Antibody Fv design against a UPF0033 domain-containing protein

The starting design was an antibody Fv modelled against helices and a loop of a UPF0033 domain-containing protein from Gammaproteobacteria.

Target: MSHQTLDMSGHNCPMPILKTKQALTAMNAKDTIEVICTDKGSTKDFIAFCNQTGNALISHSDQDNHFIFHIEKS

Starting design: VH: EVQLVESGGGLVQPGGSLRLSCAASGFTFDFYRYHWVRQAPGKGLEWVASIFDEIDFTSYADSVKGRFTISADTSKNTAYLQMNSLRAEDTAVYYCARIEFPPYRSESDDAYWGQGTLVTVSS VL: DIQMTQSPSSLSASVGDRVTITCRASQSSNASNAWYQQKPGKAPKLLIYSSSSLESGVPSRFSGSRSGTDFTLTISSLQPEDFATYYCQQHLGVLSPLTFGQGTKVEIK

This is the structural model for those sequences.
């Protein structure tokens, strides 16, 4: 069970979602990833992405256009 | 230059099926989102479905869920809308659109629309 | 989903008039807004994106602004070719549904 951080600060959509999908593809079940974004649409995008792909959005924080998502590979 | 060309519209009876195509040219197809937006005669624009094929993501308006399927074939630079169980209220001009705004991508910083294809659902 | 309410639904104005169209989002968000012009029998044409940025090739008499959940399209001096229906469109993220206002028809007196 591993954990990694993907810093997408300063990147605009769709790059955070694309890179997150790439990382998840290489991960094993129960591995986790923290994704850091500054794109204003990130929260809705990551919720929609996780719901459709079945990966768990464990938590997220949304402060001052700084968005952090904690995702567990299903 | 960037072009989107819709095809496959026509007259169909209620309960019937049609498949719309959106042929794209002038850009690399596989990193963009594609949308179907329809407009009933004399009415406003209504979003129908979207695809972001690179991440295997699709979404649908509630009015079409379970009846319509959006898909893409990157080898043909084409998006599709399979429409099943058609109803009279599905009658509209169907537009294909690629809608991306700066600063999101260096090659996609505007909205491109096809000219539309008419679907008429009538007995 | 976010609803976009445009006002007015139609207006009549003379050439040279200042025209203002407002679009209100149903929820506070960080979403951007776009404005489209549509003439009869044609596809929509992008005028404004990211709430206030002018699309290339669009005349400078068009401008957009935002105040909270209110988005405004302004035509500073209406021209005969500006007869059209105008739509706002909310965009929040890449995976969110597109949300259009119901349209505003601009007619010349």
């Amino acid at each position: 069970m591993s954990h990694q951080t993907l810093d997408m600060s300063g990147h605009n959509c769709p790059m955070p979602i694309l890179k997150t999908k790439q990382a998840l593809t290489a991960m094993n079940a129960k591995d986790t990833i923290e994704v850091i974004c500054t794109d204003k649409g990130s929260t809705k995008d990551f919720i929609a992405f996780c719901n459709q792909t079945g990966n768990a959005l464990i938590s997220h924080s949304d402060q001052d256009n700084h968005f952090i998502f904690h995702i567990e590979k299903s | 230059e960037v072009q989107l060309v819709e095809s496959g519209g026509g007259l169909v009876q209620p309960g019937g099926s049609l498949r719309l195509s959106c042929a794209a040219s002038g850009f690399t197809f596989d990193f963009y989102r594609y949308h179907w937006v329809r407009q009933a005669p004399g009415k406003g624009l209504e979003w129908v479905a979207s695809i972001f094929d690179e991440i295997d993501f699709t979404s649908y308006a509630d009015s079409v869920k379970g009846r319509f399927t959006i898909s893409a074939d990157t080898s043909k630079n084409t998006a599709y809308l399979q429409m099943n169980s058609l109803r009279a209220e599905d009658t509209a001009v169907y537009y294909c659109a690629r809608i991306e705004f700066p600063p999101y991508r260096s090659e996609s910083d505007d909205a491109y629309w096809g000219q539309g294809t008419l679907v008429t659902v009538s007995s | 989903d976010i609803q976009m309410t445009q006002s007015p639904s139609s207006l009549s104005a003379s050439v040279g008039d200042r025209v203002t169209i407002t679009c209100r989002a149903s929820q506070s968000s960080n979403a951007s807004n776009a404005w489209y012009q549509q003439k009869p029998g044609k596809a929509p044409k992008l005028l404004i994106y990211s709430s206030s940025s002018l699309e290339s090739g669009v005349p400078s008499r068009f401008s957009g602004s935002r105040s909270g959940t209110d988005f405004t399209l302004t035509i500073s001096s209406l021209q005969p070719e500006d007869f059209a229906t105008y739509y706002c469109q909310q965009h929040l993220g890449v995976l969110s549904p597109l949300t259009f206002g119901q349209g505003t028809k601009v007619e010349i007196k």

All structures and binding outcomes were computed, not measured. Numbering is sequential along each chain and follows no antibody scheme.

In CDR-H2, heavy-chain I55 lay against target I17, L18, K21 and F49, and heavy-chain F57 against target A48 and Q52. CDR-H3 met target N12 and C13, while in CDR-L3 the backbones of light-chain V94 and L95 hydrogen-bonded to target D45. Each trial altered the baseline, meaning the best design so far.

Trial 1 combined heavy-chain R105G with light-chain N30I/G93S. The arginine had no stable contact, the asparagine touched target K40, and the glycine grazed target G41 and D45. The variant was predicted to bind more strongly and became the baseline. Only light-chain S93 gained contacts, resting on target G41 and hydrogen-bonding to D45. A hydroxyl suits that carboxylate and may explain the gain, although no change was tested alone.

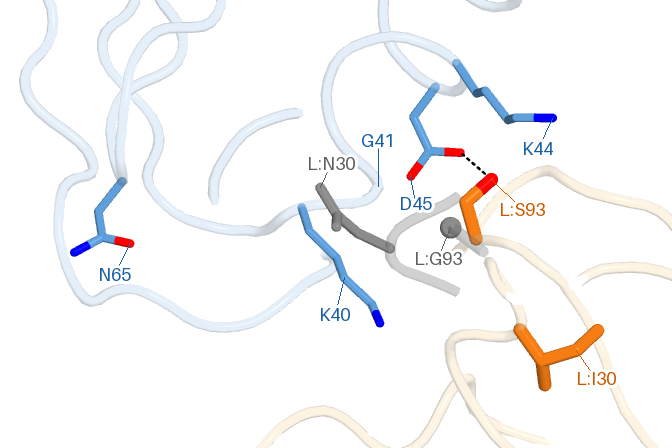
Light-chain G93S/N30I near target K40, G41 and D45, with old side chains gray, new ones orange and target residues blue. In every panel, a dashed line is a polar contact in that particular model; some don't hold up in repeat predictions, and the text doesn't count them.

Trial 2 made heavy-chain T58N/P103W and light-chain L95S. The threonine's backbone had bonded to target Q52, the proline touched target N12, and the leucine touched target D45 and F49. Computed binding was judged far worse than the baseline's. No reliable pose emerged, but losing the leucine's nonpolar surface may have contributed.

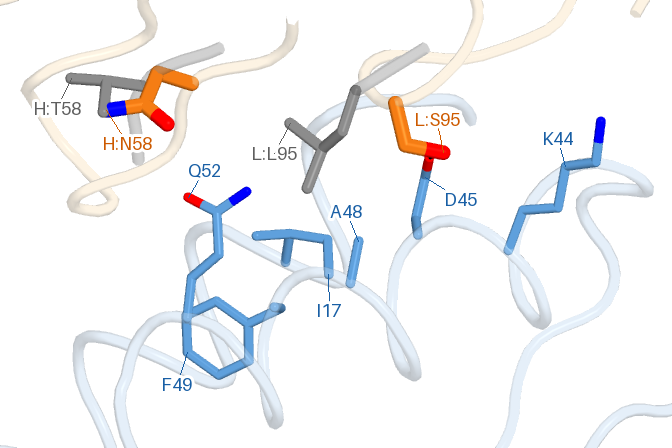
Light-chain L95S and heavy-chain T58N near target D45, F49 and Q52.

Trial 3 introduced heavy-chain I55Q/F57Y/S106L. The isoleucine had occupied the patch around target I17 and L18, the phenylalanine covered target A48, F49 and Q52, and the serine had no regular partner. The prediction was a much looser binder. Its placement was uncertain, though added polarity plausibly suited this largely hydrophobic surface poorly.

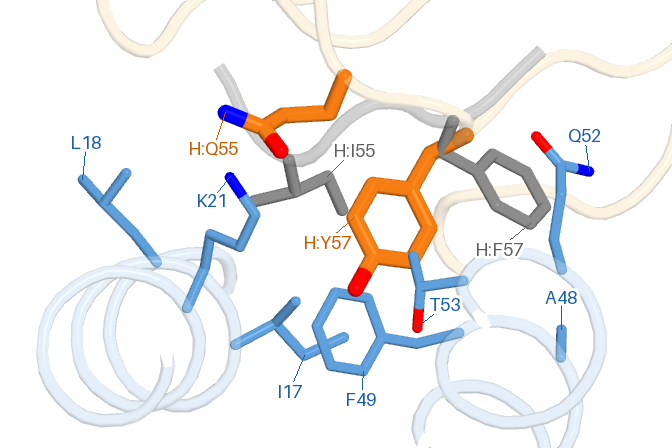
Heavy-chain I55Q/F57Y, overlaid on the earlier pose, near target I17, L18, F49 and Q52.

Trial 4 joined heavy-chain I55Y/G105A to light-chain S93R/L95V. The isoleucine and leucine had both touched target F49, the serine bonded to target D45, and the glycine made no lasting contact. Binding was expected to be far weaker than the baseline's. No dependable structure resulted, so crowding by the bulkier tyrosine or arginine remained conjecture.

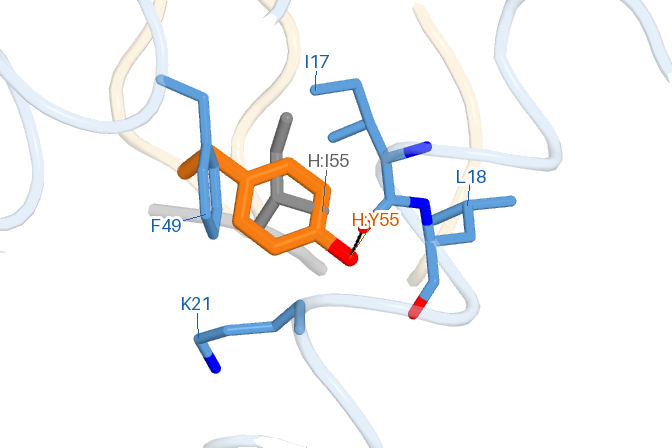
Heavy-chain I55Y beside target I17, L18, K21 and F49.

Trial 5 tested heavy-chain F31I/Y104F with light-chain L95F. In the baseline, the phenylalanine touched target M15 and L18, the tyrosine had no stable contact, and the leucine met target D45 and F49. Modelled binding was rated far worse, and the pose was unresolved. A rigid ring may have fitted the leucine's space badly, among other possibilities.

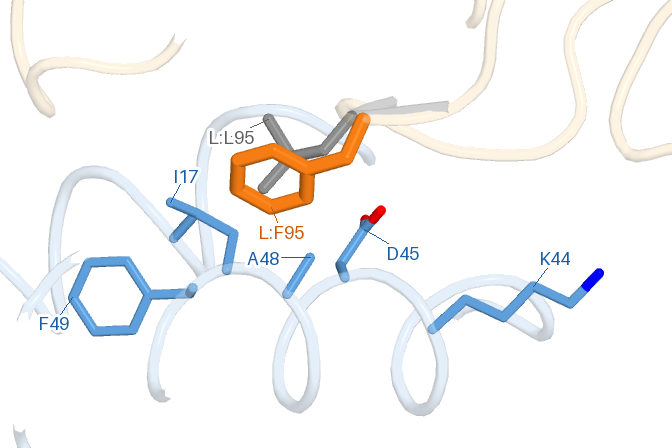
Light-chain L95F near target I17, D45 and F49.

Trial 6 comprised heavy-chain I55L/F57L and light-chain I30L. Both heavy-chain residues had contacted target F49 and its surroundings, while the light-chain residue had no consistent partner. The calculation pointed to much looser binding, without a trustworthy pose. Since every change preserved hydrophobicity, side-chain shape probably mattered too.

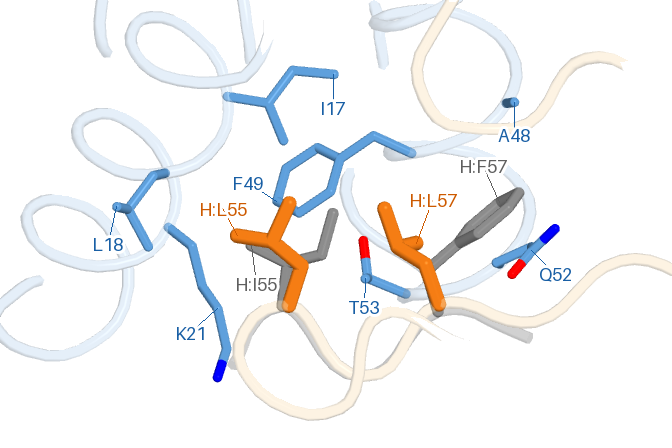
Heavy-chain I55L/F57L beside target L18, A48, F49 and Q52.

Trial 7 made heavy-chain I55D/D56Q/F57W/P103N. The isoleucine and phenylalanine had covered the hydrophobic patch, the aspartate formed a salt bridge with target K21, and the proline touched target N12. Far weaker binding was predicted. The variant could not be placed reliably, but putting a charge against nonpolar residues was a plausible cost.

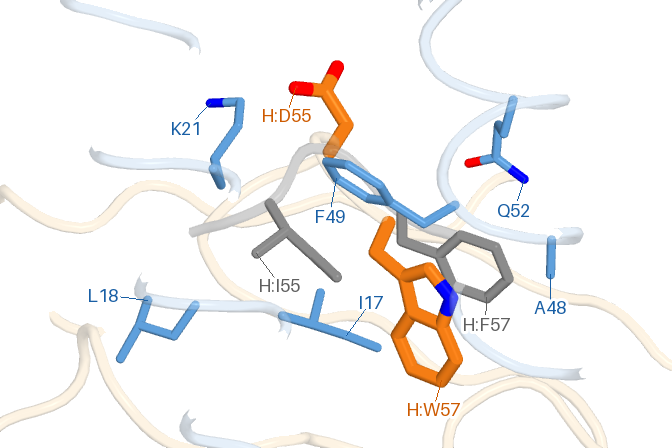
Heavy-chain I55D/F57W, overlaid on the earlier pose, near target I17, K21, F49 and Q52.

Trial 8 paired heavy-chain Y104S with light-chain V94F. The tyrosine had lacked stable contacts, whereas the valine touched target C13 and P14 and bonded through its backbone to D45. Computed binding was judged better, and both changes were carried forward. The phenylalanine kept the valine's contacts and the serine grazed target N12, while light-chain L95 lost its contact with target F49. The ring may have covered the target loop more fully, though its effect was not isolated.

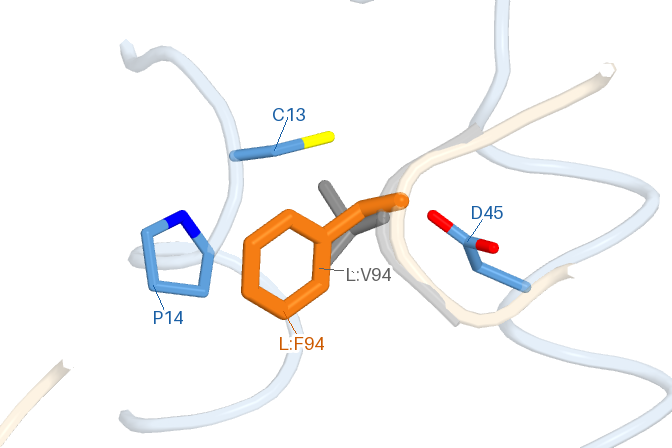
Light-chain V94F with target C13, P14 and D45.

Trial 9 introduced heavy-chain F31Y/I55L/F101Y. Neither phenylalanine consistently touched the target in this baseline, and the isoleucine met target I17, L18, K21 and F49. The model indicated a looser binder. Yet leucine kept the same partners, heavy-chain Y31 reached target P14 and L18, and heavy-chain Y101 reached target C13. These contacts did not explain the decline.

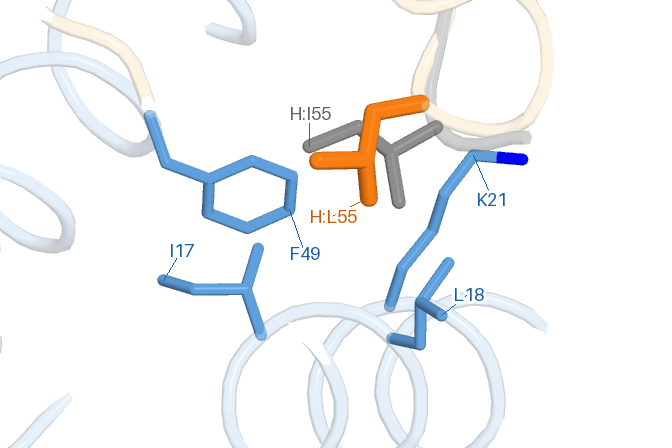
Heavy-chain I55L with target I17, L18, K21 and F49.

Trial 10 combined heavy-chain F57Y with light-chain H91A/S93G. The phenylalanine had covered target A48, F49 and Q52, the histidine had no regular contact, and the serine bonded to target D45. Binding was expected to fall far below the baseline's. Tyrosine lacked the contact with target F49 and glycine lacked the hydrogen bond, and either loss could have contributed.

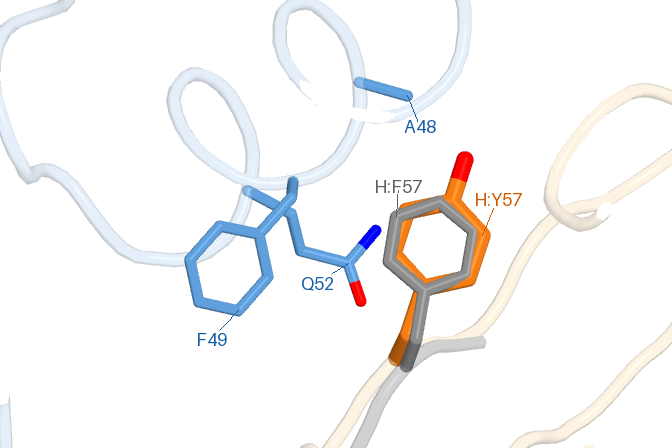
Heavy-chain F57Y beside target A48, F49 and Q52.

Trial 11 made heavy-chain P103K/S104D. The proline by now had no stable contact, and the serine only brushed target N12. Predicted binding was judged about equivalent, so the baseline was kept. Lysine lay against target P14 and aspartate still brushed N12, suggesting that this edge of the interface tolerated the charged pair.

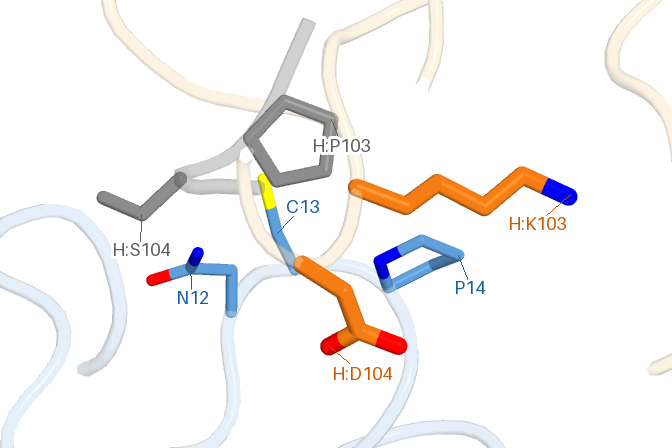
Heavy-chain P103K/S104D near target N12, C13 and P14, with the old binder overlaid on the new pose.

Trial 12 tested heavy-chain D109A with light-chain N33V, both at positions without lasting target contacts. The prediction was for looser binding. Neither replacement gained a partner, so contacts offered no explanation, though an effect on the antibody's loop conformations was possible.

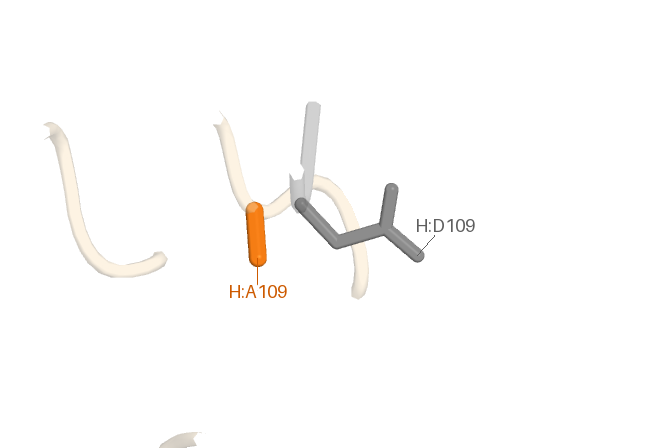
Heavy-chain D109A, with no target residue near enough to draw.

Trial 13 joined heavy-chain F31Y/D53P/E54A to light-chain L92E. The phenylalanine and aspartate had no stable contacts, the glutamate touched target L18, and the leucine touched target K44. The variant was expected to bind more strongly and became the baseline. Light-chain E92 stayed against target K44 and added a salt bridge to it, and heavy-chain Y31 met target L18. The alanine grazed target L18 and K21, the proline gained no partner, and heavy-chain D56 lost its bridge to target K21. The new charge pair may have helped, but could not be credited alone.

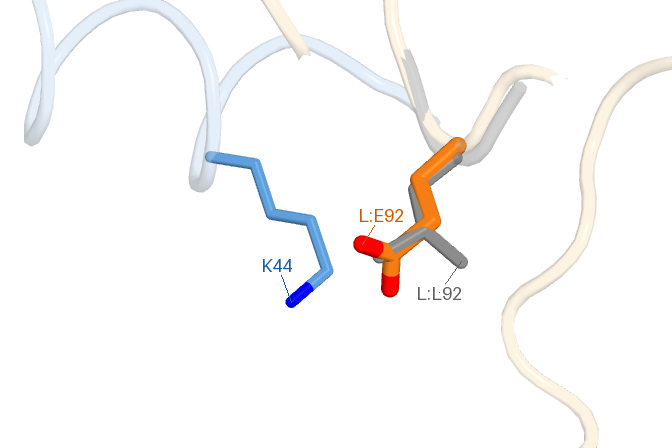
Light-chain L92E beside target K44.

Trial 14 introduced heavy-chain F57S/T58L. The ring had covered target A48, F49 and Q52, and the threonine's backbone bonded to that glutamine. Modelled binding was rated far worse. Both replacements merely skimmed target Q52, so lost aromatic packing and the missing hydrogen bond were likely causes.

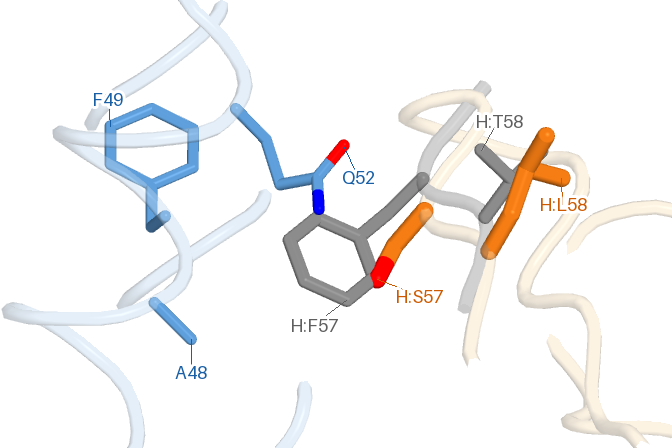
Heavy-chain F57S/T58L near target A48, F49 and Q52.

Trial 15 paired heavy-chain Y31W with light-chain S96K. The tyrosine had rested on target L18, and the serine grazed target D45. The calculation indicated a looser binder than the baseline. Tryptophan touched target M15 instead, and lysine brushed target K44 and D45. Leaving target L18 or bringing like charges together may have outweighed new contacts of light-chain L95 with target I17 and F49.

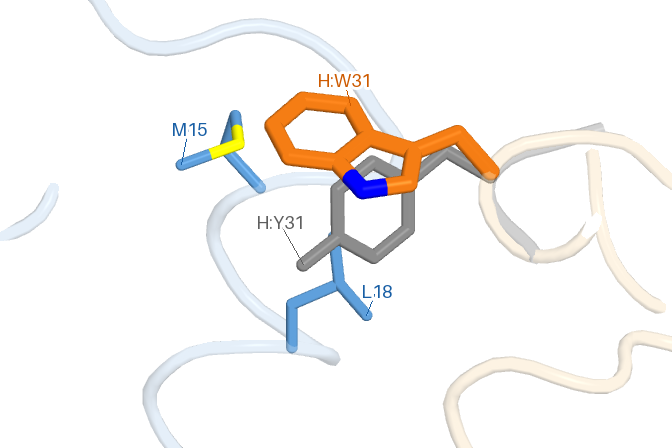
Heavy-chain Y31W with target M15 and L18.

The best design came from trial 13 and carried heavy-chain F31Y/D53P/E54A/Y104S/R105G and light-chain N30I/L92E/G93S/V94F. It was predicted to bind far better than the starting design, with a confidently modelled interface.

Final design: VH: EVQLVESGGGLVQPGGSLRLSCAASGFTFDYYRYHWVRQAPGKGLEWVASIFPAIDFTSYADSVKGRFTISADTSKNTAYLQMNSLRAEDTAVYYCARIEFPPSGSESDDAYWGQGTLVTVSS VL: DIQMTQSPSSLSASVGDRVTITCRASQSSIASNAWYQQKPGKAPKLLIYSSSSLESGVPSRFSGSRSGTDFTLTISSLQPEDFATYYCQQHESFLSPLTFGQGTKVEIK

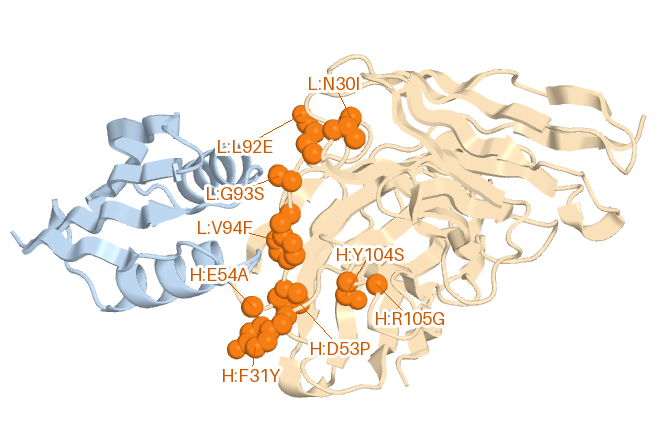
The final complex, with the target pale blue, the binder pale orange and side chains that differ from the start as orange spheres.

Overall, the predictions favored an interface carried by CDR-H2 and CDR-L3. On the heavy chain, they favored branched, nonpolar I55 and aromatic F57 over the patch around target F49, with the backbone of heavy-chain T58 bonded to target Q52. On the light chain, they favored acidic E92 beside target K44, a small hydroxyl at 93 for target D45, aromatic F94 over target C13 and P14, and leucine at 95, with the last two backbones also bonded to target D45. They argued against replacing heavy-chain I55 or F57 or light-chain L95, even conservatively: every such variant fared worse, although each carried other changes too.